The target is YtkD, a putative bacterial 8-oxo-dGTP diphosphatase. Its site here is the face of a helix, together with a neighbouring strand and nearby loops, and the binder is a 77-residue minibinder. All structures and binding effects described here are computed, not measured.

Target sequence: MPEVRFYLEADDRLLKFAVIVARYQGQWVFCKHRKRNTYECPGGHREPGEPVDQAAARELYEETGAKDYRLAPVCSYSVYQPESGEESYGMLYFAEIQTLGPLPAEFEMERIELFTEPPANWTYPEIQPQLLDRVRLFLKSRAASPAELKGPQRPV

Starting binder: MSDADLERLSASELARLAERLWRLVGAAFSEDFRRVAAFYYERAKSGRATPKQLRRFRSYLRAFVDAAEERGYRDFE

Structure prediction before any mutation:
Amino acid sequence: MPEVRFYLEADDRLLKFAVIVARYQGQWVFCKHRKRNTYECPGGHREPGEPVDQAAARELYEETGAKDYRLAPVCSYSVYQPESGEESYGMLYFAEIQTLGPLPAEFEMERIELFTEPPANWTYPEIQPQLLDRVRLFLKSRAASPAELKGPQRPV
Amino acid sequence: MSDADLERLSASELARLAERLWRLVGAAFSEDFRRVAAFYYERAKSGRATPKQLRRFRSYLRAFVDAAEERGYRDFE
């Protein structure tokens, strides 16, 4: 069983991927893979030399078609695989999407789906529900105590 | 402008197109979206874009072209 761990900060060089919990008009945005009957959060690995914030924005567009949105870092996290002993690190984001465009045609996702409540059939059932729960805590903390939240720190 | 039109443009022609589109419709896109587009723009402008990077740049330019055409622009001077 993979183990998910959350961190306030991590060395940027450890962060291999970005995952975005995205919301559009009050609903959660999930991606359906072309070959799988499951749903997952938008996300993917950094390209060589790519800042993690850039990877997040790139994957969000490529997997949802989002054009106008606000993207906030939530925290870093890791996934530990007991079978192999491997541990990989990623950055978790929240996105509030204002405008969706067409899904770019060249990617593995079949479509996006909007959910008031999260799907039952996750691609990563032991990982991504915990990421969503962490984002819910982040959003409650923002509403209750905005001074505790950090917005995007990377200007254009 | 069609997808075939975008595929025929050189890296430098894509960069020049991006410069015009940015002025017309850049504000319709988030800062983070524009930052990614700017990265691919710089790769294309400098002649250092890989084929994969050019494909991604065309995808971003498709989004900009669509936004411009929705607003009635046809000549991207």

At the start, the binder's loop at Phe29 and Ser30 lies along the target strand from Lys67 to Tyr69. Binder helix 3 covers target Gln54, Ala57, Tyr61 and Tyr69, while helix 4 meets Tyr61 and forms salt bridges with target Glu47 and Glu62. Every substitution is made in the binder, on the best design so far, called the incumbent.

The first candidate is A28G/R35I. Ala28 in helix 2 grazes target Asp68, and Arg35 in helix 3 has no lasting target contact. In terms of predicted binding, A28G/R35I is a step backward from the incumbent. Gly28 still grazes Asp68, and Ile35 rests against target Gln54. That added contact does not explain the loss, though glycine may destabilize helix 2. The starting design stays.

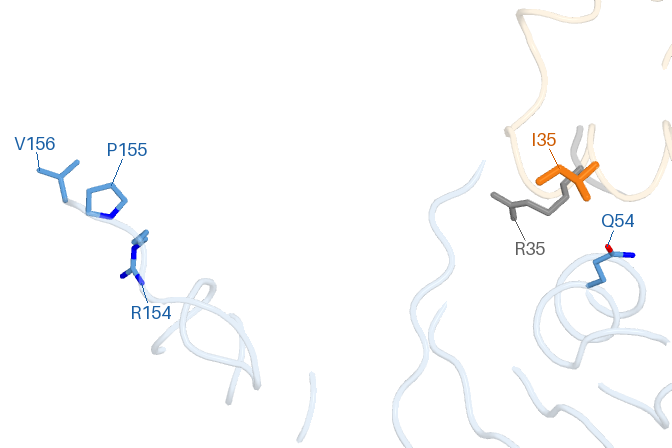
R35I near target Gln54, Arg154, Pro155 and Val156, with the old side chain gray, the new one orange and target residues blue. In every panel, a dashed line is a polar contact in that particular model; the description keeps to bonds found in a majority of the models.

Next is D32M/A67S. Asp32 in helix 3 lies against target Tyr69, while Ala67 in helix 4 makes no sustained contact. The modelled interaction between the target and this variant benefits. Met32 reaches target Asp53 and Ala57 as well as Tyr69, and binder Arg35 gains a salt bridge to Asp53. Binder Ser67 remains unengaged. Replacing a carboxylate near Asp53 with a flexible nonpolar chain plausibly eases repulsion and improves packing, although neither substitution is tested alone. Both are carried forward.

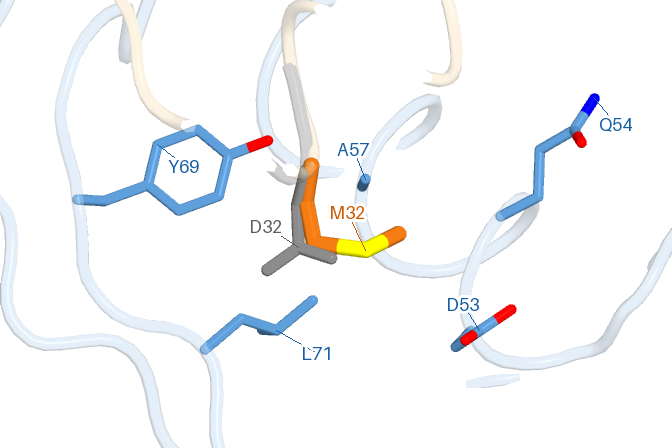
D32M among target Asp53, Gln54, Ala57, Tyr69 and Leu71.

S30W/M32R changes Ser30, which shares a backbone hydrogen bond with target Lys67 and touches Asp68 and Tyr69, and Met32, which spans target Asp53, Ala57 and Tyr69. Judged against the incumbent, the pair confers greatly diminished predicted binding. No reliable bound arrangement emerges. Tryptophan may crowd the strand, and arginine puts a charge where methionine offers nonpolar packing.

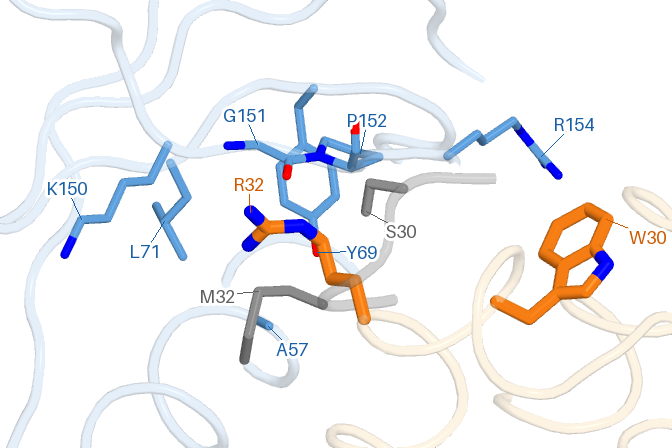
S30W and M32R with target Ala57, Tyr69, Leu71 and Arg154.

A28K/Y60Q replaces Ala28, at the edge of target Asp68, and Tyr60 in helix 4, which leans on target Tyr61. Under A28K/Y60Q, computed binding is far worse. The binder cannot be placed with confidence. Loss of ring-to-ring packing is a reasonable explanation, though the lysine may also contribute.

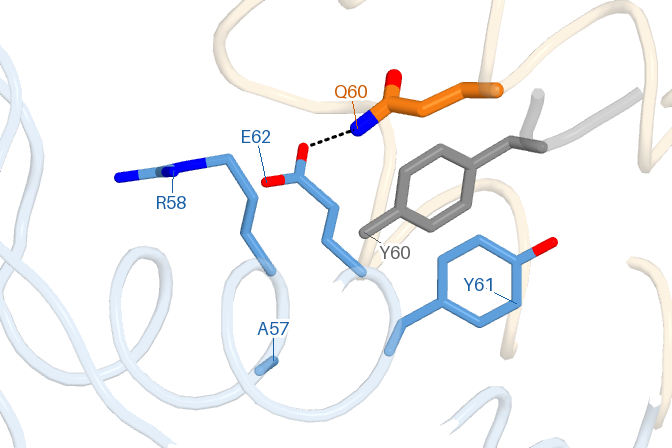
Y60Q beside target Ala57, Arg58, Tyr61 and Glu62.

S30A/F64Y alters Ser30, on the target strand, and Phe64 in helix 4, which has no persistent target contact. In terms of predicted binding, it is an improvement over the incumbent. Ala30 keeps the backbone hydrogen bond to target Lys67 and the packing against Asp68 and Tyr69, so these do not need the serine hydroxyl. Binder Tyr64 finds no steady partner. The contacts at these positions do not explain the gain or say which substitution supplies it. The incumbent now carries S30A/D32M/F64Y/A67S.

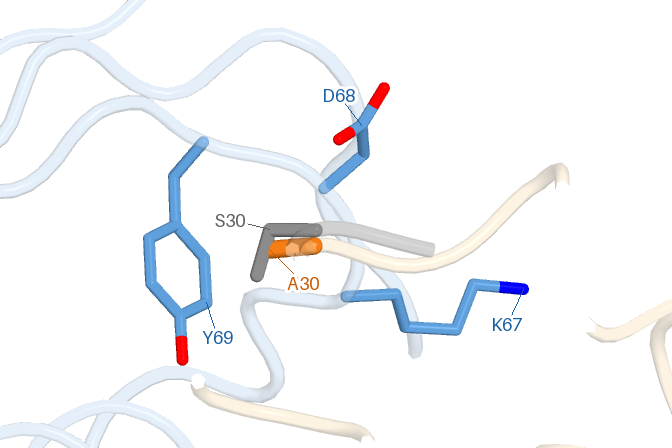
S30A alongside target Lys67, Asp68 and Tyr69.

Y60F/A63K changes two helix 4 residues that both touch target Tyr61 in the incumbent. The predicted interaction with the target suffers badly, and no dependable complex results. Lysine may be too long for the space alanine occupies. Phenylalanine keeps the ring at position 60, but the missing hydroxyl could matter too.

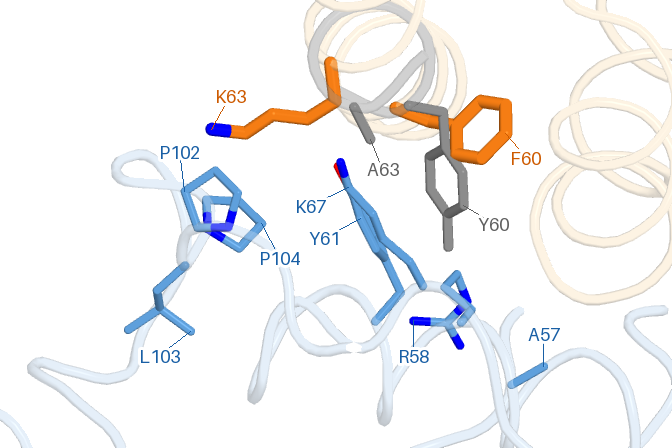
Y60F and A63K near target Arg58, Tyr61, Lys67 and Pro104.

In F33L/R56A, the original Phe33 of helix 3 nestles among target Tyr61, Lys67 and Tyr69, with a backbone hydrogen bond to Tyr69. Arg56 of helix 4 forms salt bridges with target Glu47 and Glu62 and lies against Phe107 and the like-charged Arg58. Judged against the incumbent, this candidate has much weaker modelled binding. Its placement is uncertain. Any relief of repulsion from Arg58 is probably outweighed by losing the aromatic ring, the salt bridges or both.

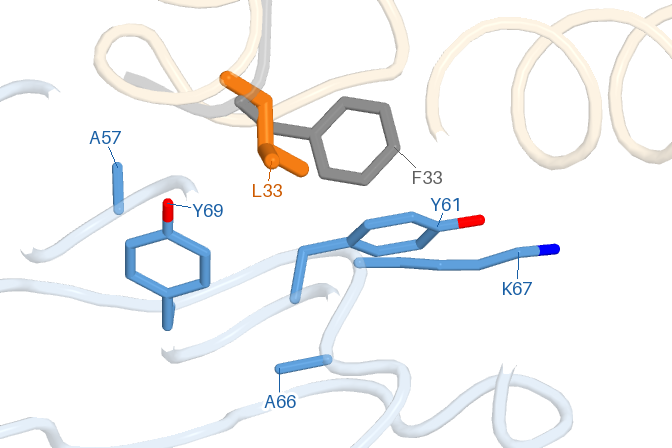
F33L among target Ala57, Tyr61, Ala66, Lys67 and Tyr69.

R35P/V36I acts on helix 3, where Arg35 pairs with target Asp53 and Val36 sits on target Ala57. Under these substitutions, binding is expected to be far worse. There is no trustworthy bound structure to inspect. Proline removes the charge and lacks the amide hydrogen that a helix uses, so it may distort this segment. The effect of the larger isoleucine cannot be separated from that.

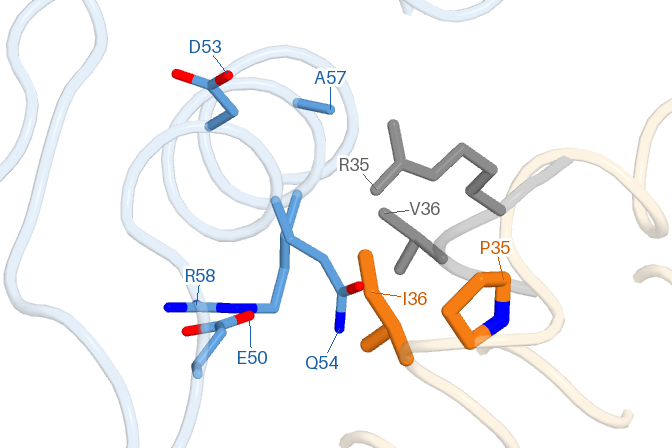
R35P and V36I with target Asp53, Gln54, Ala57 and Arg58.

M32T/S59R replaces Met32, now resting on target Asp53 and Ala57, and Ser59 in helix 4. The serine has a backbone hydrogen bond to target Tyr61, hydrogen-bonds to Glu106 and touches Phe107. In terms of computed binding, M32T/S59R is a large step backward. Thr32 hydrogen-bonds to target Tyr69, while Arg59 keeps the Tyr61 bond and forms salt bridges with target Glu62 and Glu106. However, the packing at both positions is gone. Polar groups must shed water to pair up, so the new bonds may not repay that loss.

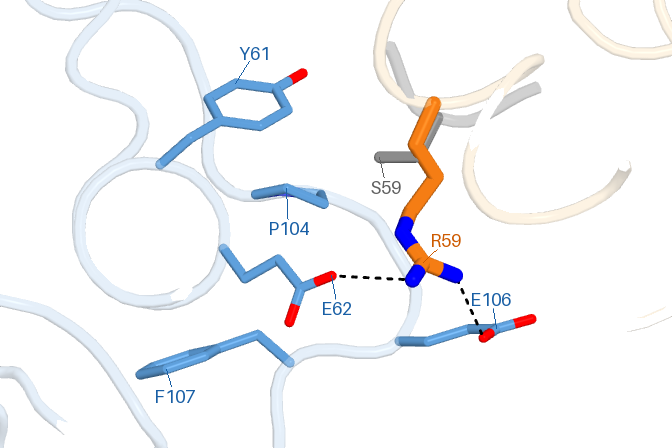
S59R near target Tyr61, Glu62, Pro104, Glu106 and Phe107.

F29G/Y40F changes the loop's Phe29, which lies against target Lys67, and Tyr40 in helix 3, which only brushes target Arg58. The modelled interaction suffers heavily. Gly29 makes a backbone hydrogen bond to target Asp68, and Phe40 settles against Arg58. These contacts may be too little to offset a looser loop and the loss of a ring along the hydrocarbon stem of Lys67.

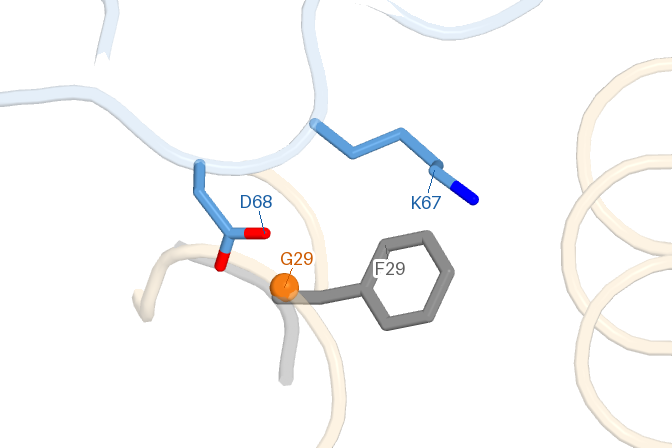
F29G beside target Lys67 and Asp68.

A30K/S67W alters Ala30, backbone-bonded to the target strand, and binder Ser67, which lightly touches target Lys67. Judged against the incumbent, it confers sharply diminished predicted binding. The new contacts cannot be assigned reliably. Both side chains grow considerably, and either might push the binder away from the strand.

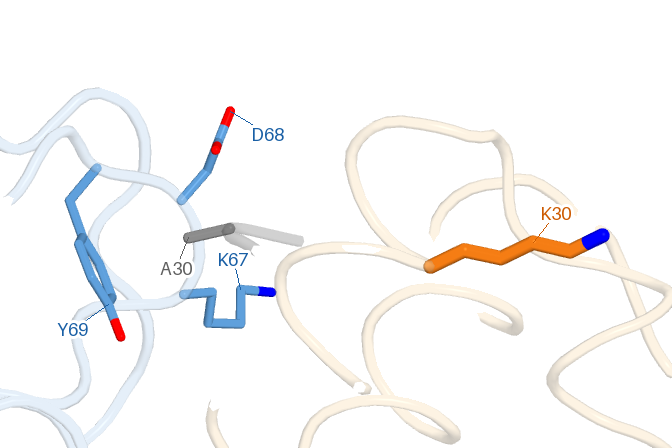
A30K, overlaid on the earlier design's pose, with target Lys67, Asp68 and Tyr69.

V36E/Y60V replaces Val36, over target Ala57, and Tyr60, against target Tyr61. Under V36E/Y60V, predicted binding is much worse. No convincing docking arrangement appears. Glutamate would bring a charge up against an alanine methyl group, and valine probably lacks the reach of the tyrosine ring.

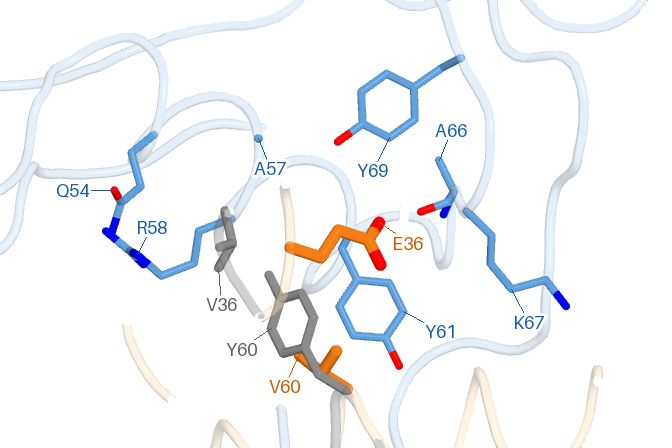
V36E and Y60V, overlaid on the earlier design's pose, with target Gln54, Ala57, Tyr61 and Tyr69.

R35Y/Y60L exchanges Arg35, the partner of target Asp53, and Tyr60, the neighbour of target Tyr61. In terms of modelled binding, the candidate falls far behind the incumbent, and its bound geometry is unresolved. Tyrosine cannot reproduce the salt bridge, and leucine, though hydrophobic, offers no flat aromatic face. Either could account for the decline.

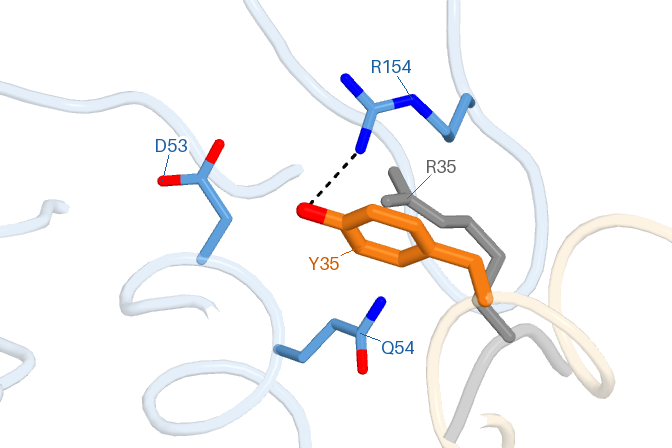
R35Y near target Asp53, Gln54 and Arg154.

A30H/V36Q changes two compact residues, Ala30 on the target strand and Val36 on target Ala57. The computed interaction between the target and this variant suffers severely. The binder has no well-defined position. Both replacements are larger and more polar, which likely suits these close approaches poorly.

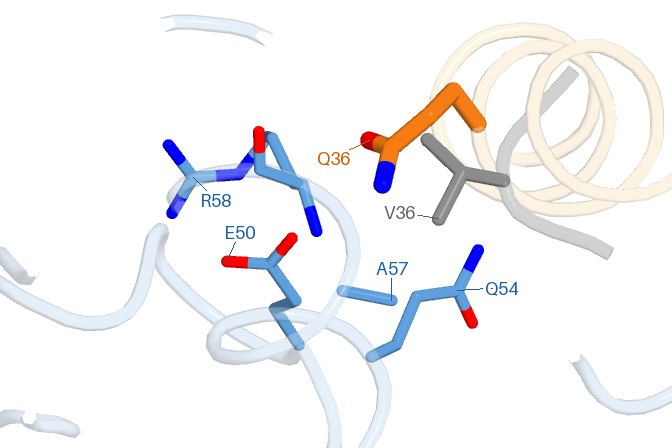
V36Q with target Glu50, Gln54, Ala57 and Arg58.

F29E/M32N replaces Phe29, along target Lys67, and Met32, across target Asp53 and Ala57. Judged against the incumbent, it is predicted to bind far more weakly. No credible complex is obtained. Glutamate could in principle pair with Lys67, but target Asp68 is adjacent, and both substitutions give up nonpolar surface that probably supports the interface.

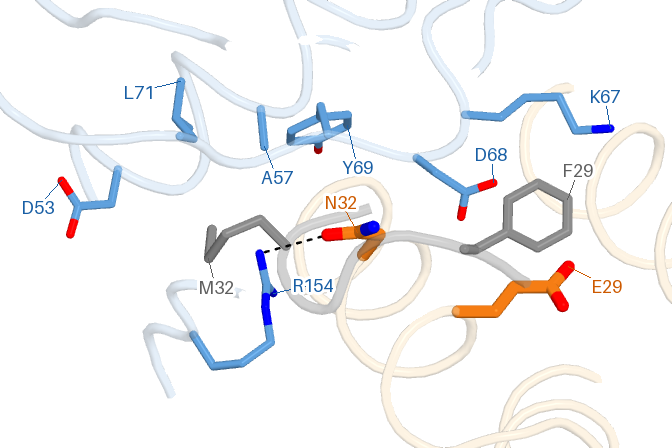
F29E and M32N with target Asp53, Ala57, Lys67, Asp68 and Tyr69.

A30L/S59A alters Ala30, beside target Asp68 and Tyr69, and Ser59, hydrogen-bonded to target Tyr61 and Glu106. Under A30L/S59A, modelled binding is far worse. The structure is too uncertain to show new contacts. Leucine may crowd the strand, while alanine has no hydroxyl to offer Glu106.

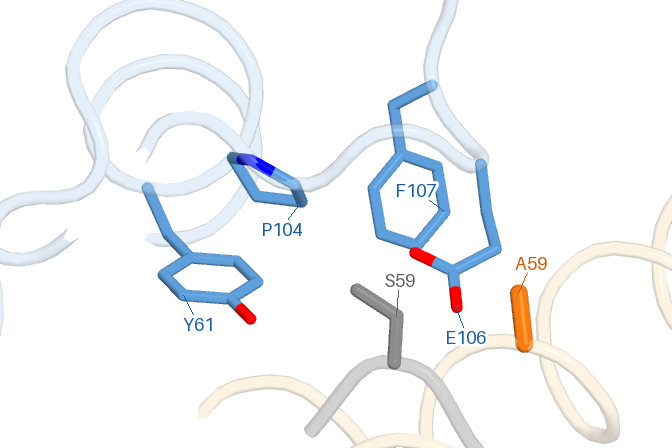
S59A beside target Tyr61, Pro104, Glu106 and Phe107.

S59Y/Y60V changes neighbours in helix 4, where Ser59 meets target Tyr61, Glu106 and Phe107, and Tyr60 rests on Tyr61. In terms of predicted binding, it is a major step backward from the incumbent. No binding mode is established. A ring at position 59 may not fit where serine does, and it apparently cannot stand in for the one removed from position 60.

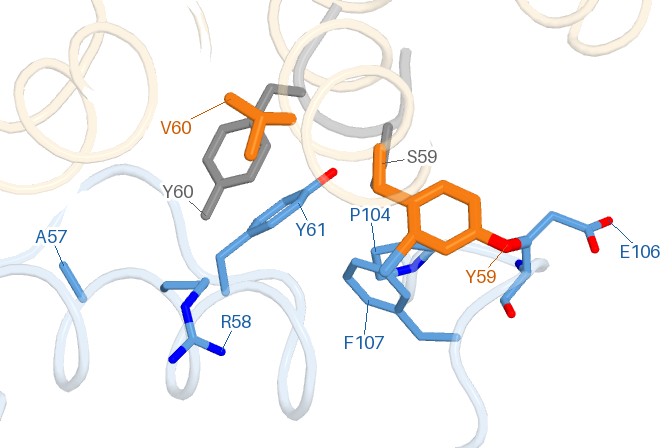
S59Y and Y60V with target Arg58, Tyr61, Glu106 and Phe107.

The best design overall is S30A/D32M/F64Y/A67S. Its predicted binding is far better than that of the starting design, and its interface is modelled with confidence.

Final binder: MSDADLERLSASELARLAERLWRLVGAAFAEMFRRVAAFYYERAKSGRATPKQLRRFRSYLRAYVDSAEERGYRDFE

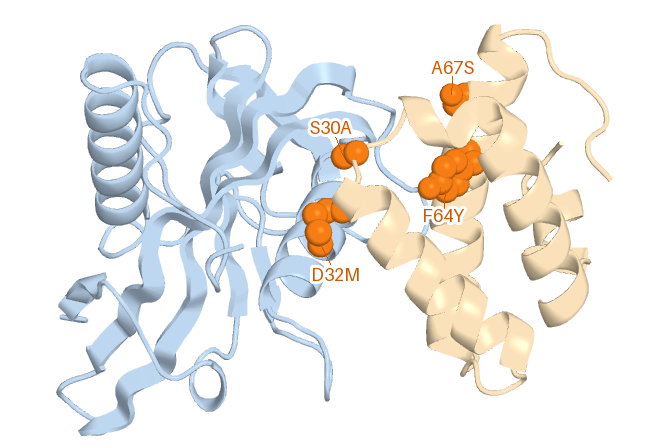
The whole final complex, with the target pale blue, the binder pale orange and side chains that differ from the start as orange spheres.

Along the target strand, the predictions favor a small residue at binder position 30, with its backbone bonded to target Lys67, and phenylalanines at 29 and 33 to pack against that lysine. Phe33 also links the strand to target Tyr61. Over target Asp53 and Ala57, they favor a flexible nonpolar methionine at 32, arginine at 35 for the salt bridge, and a compact valine at 36. In helix 4, the favored arrangement sets binder Tyr60 and Ala63 against target Tyr61 and uses the small, polar Ser59 to reach target Glu106. Binder Arg56 meets target Glu47 and Glu62, and the untested Lys52 also pairs with Glu47. Binder Tyr64 and Ser67 are retained without a clear interface role.

Because substitutions come in pairs, these preferences for single positions are inferences. The predictions disfavor candidates that add bulk at 30, 59 or 63, put polar residues in place of Met32 or Val36, introduce proline into helix 3, or replace Phe29, Phe33 or Tyr60. They favor preserving close packing over trading it for extra hydrogen bonds or salt bridges.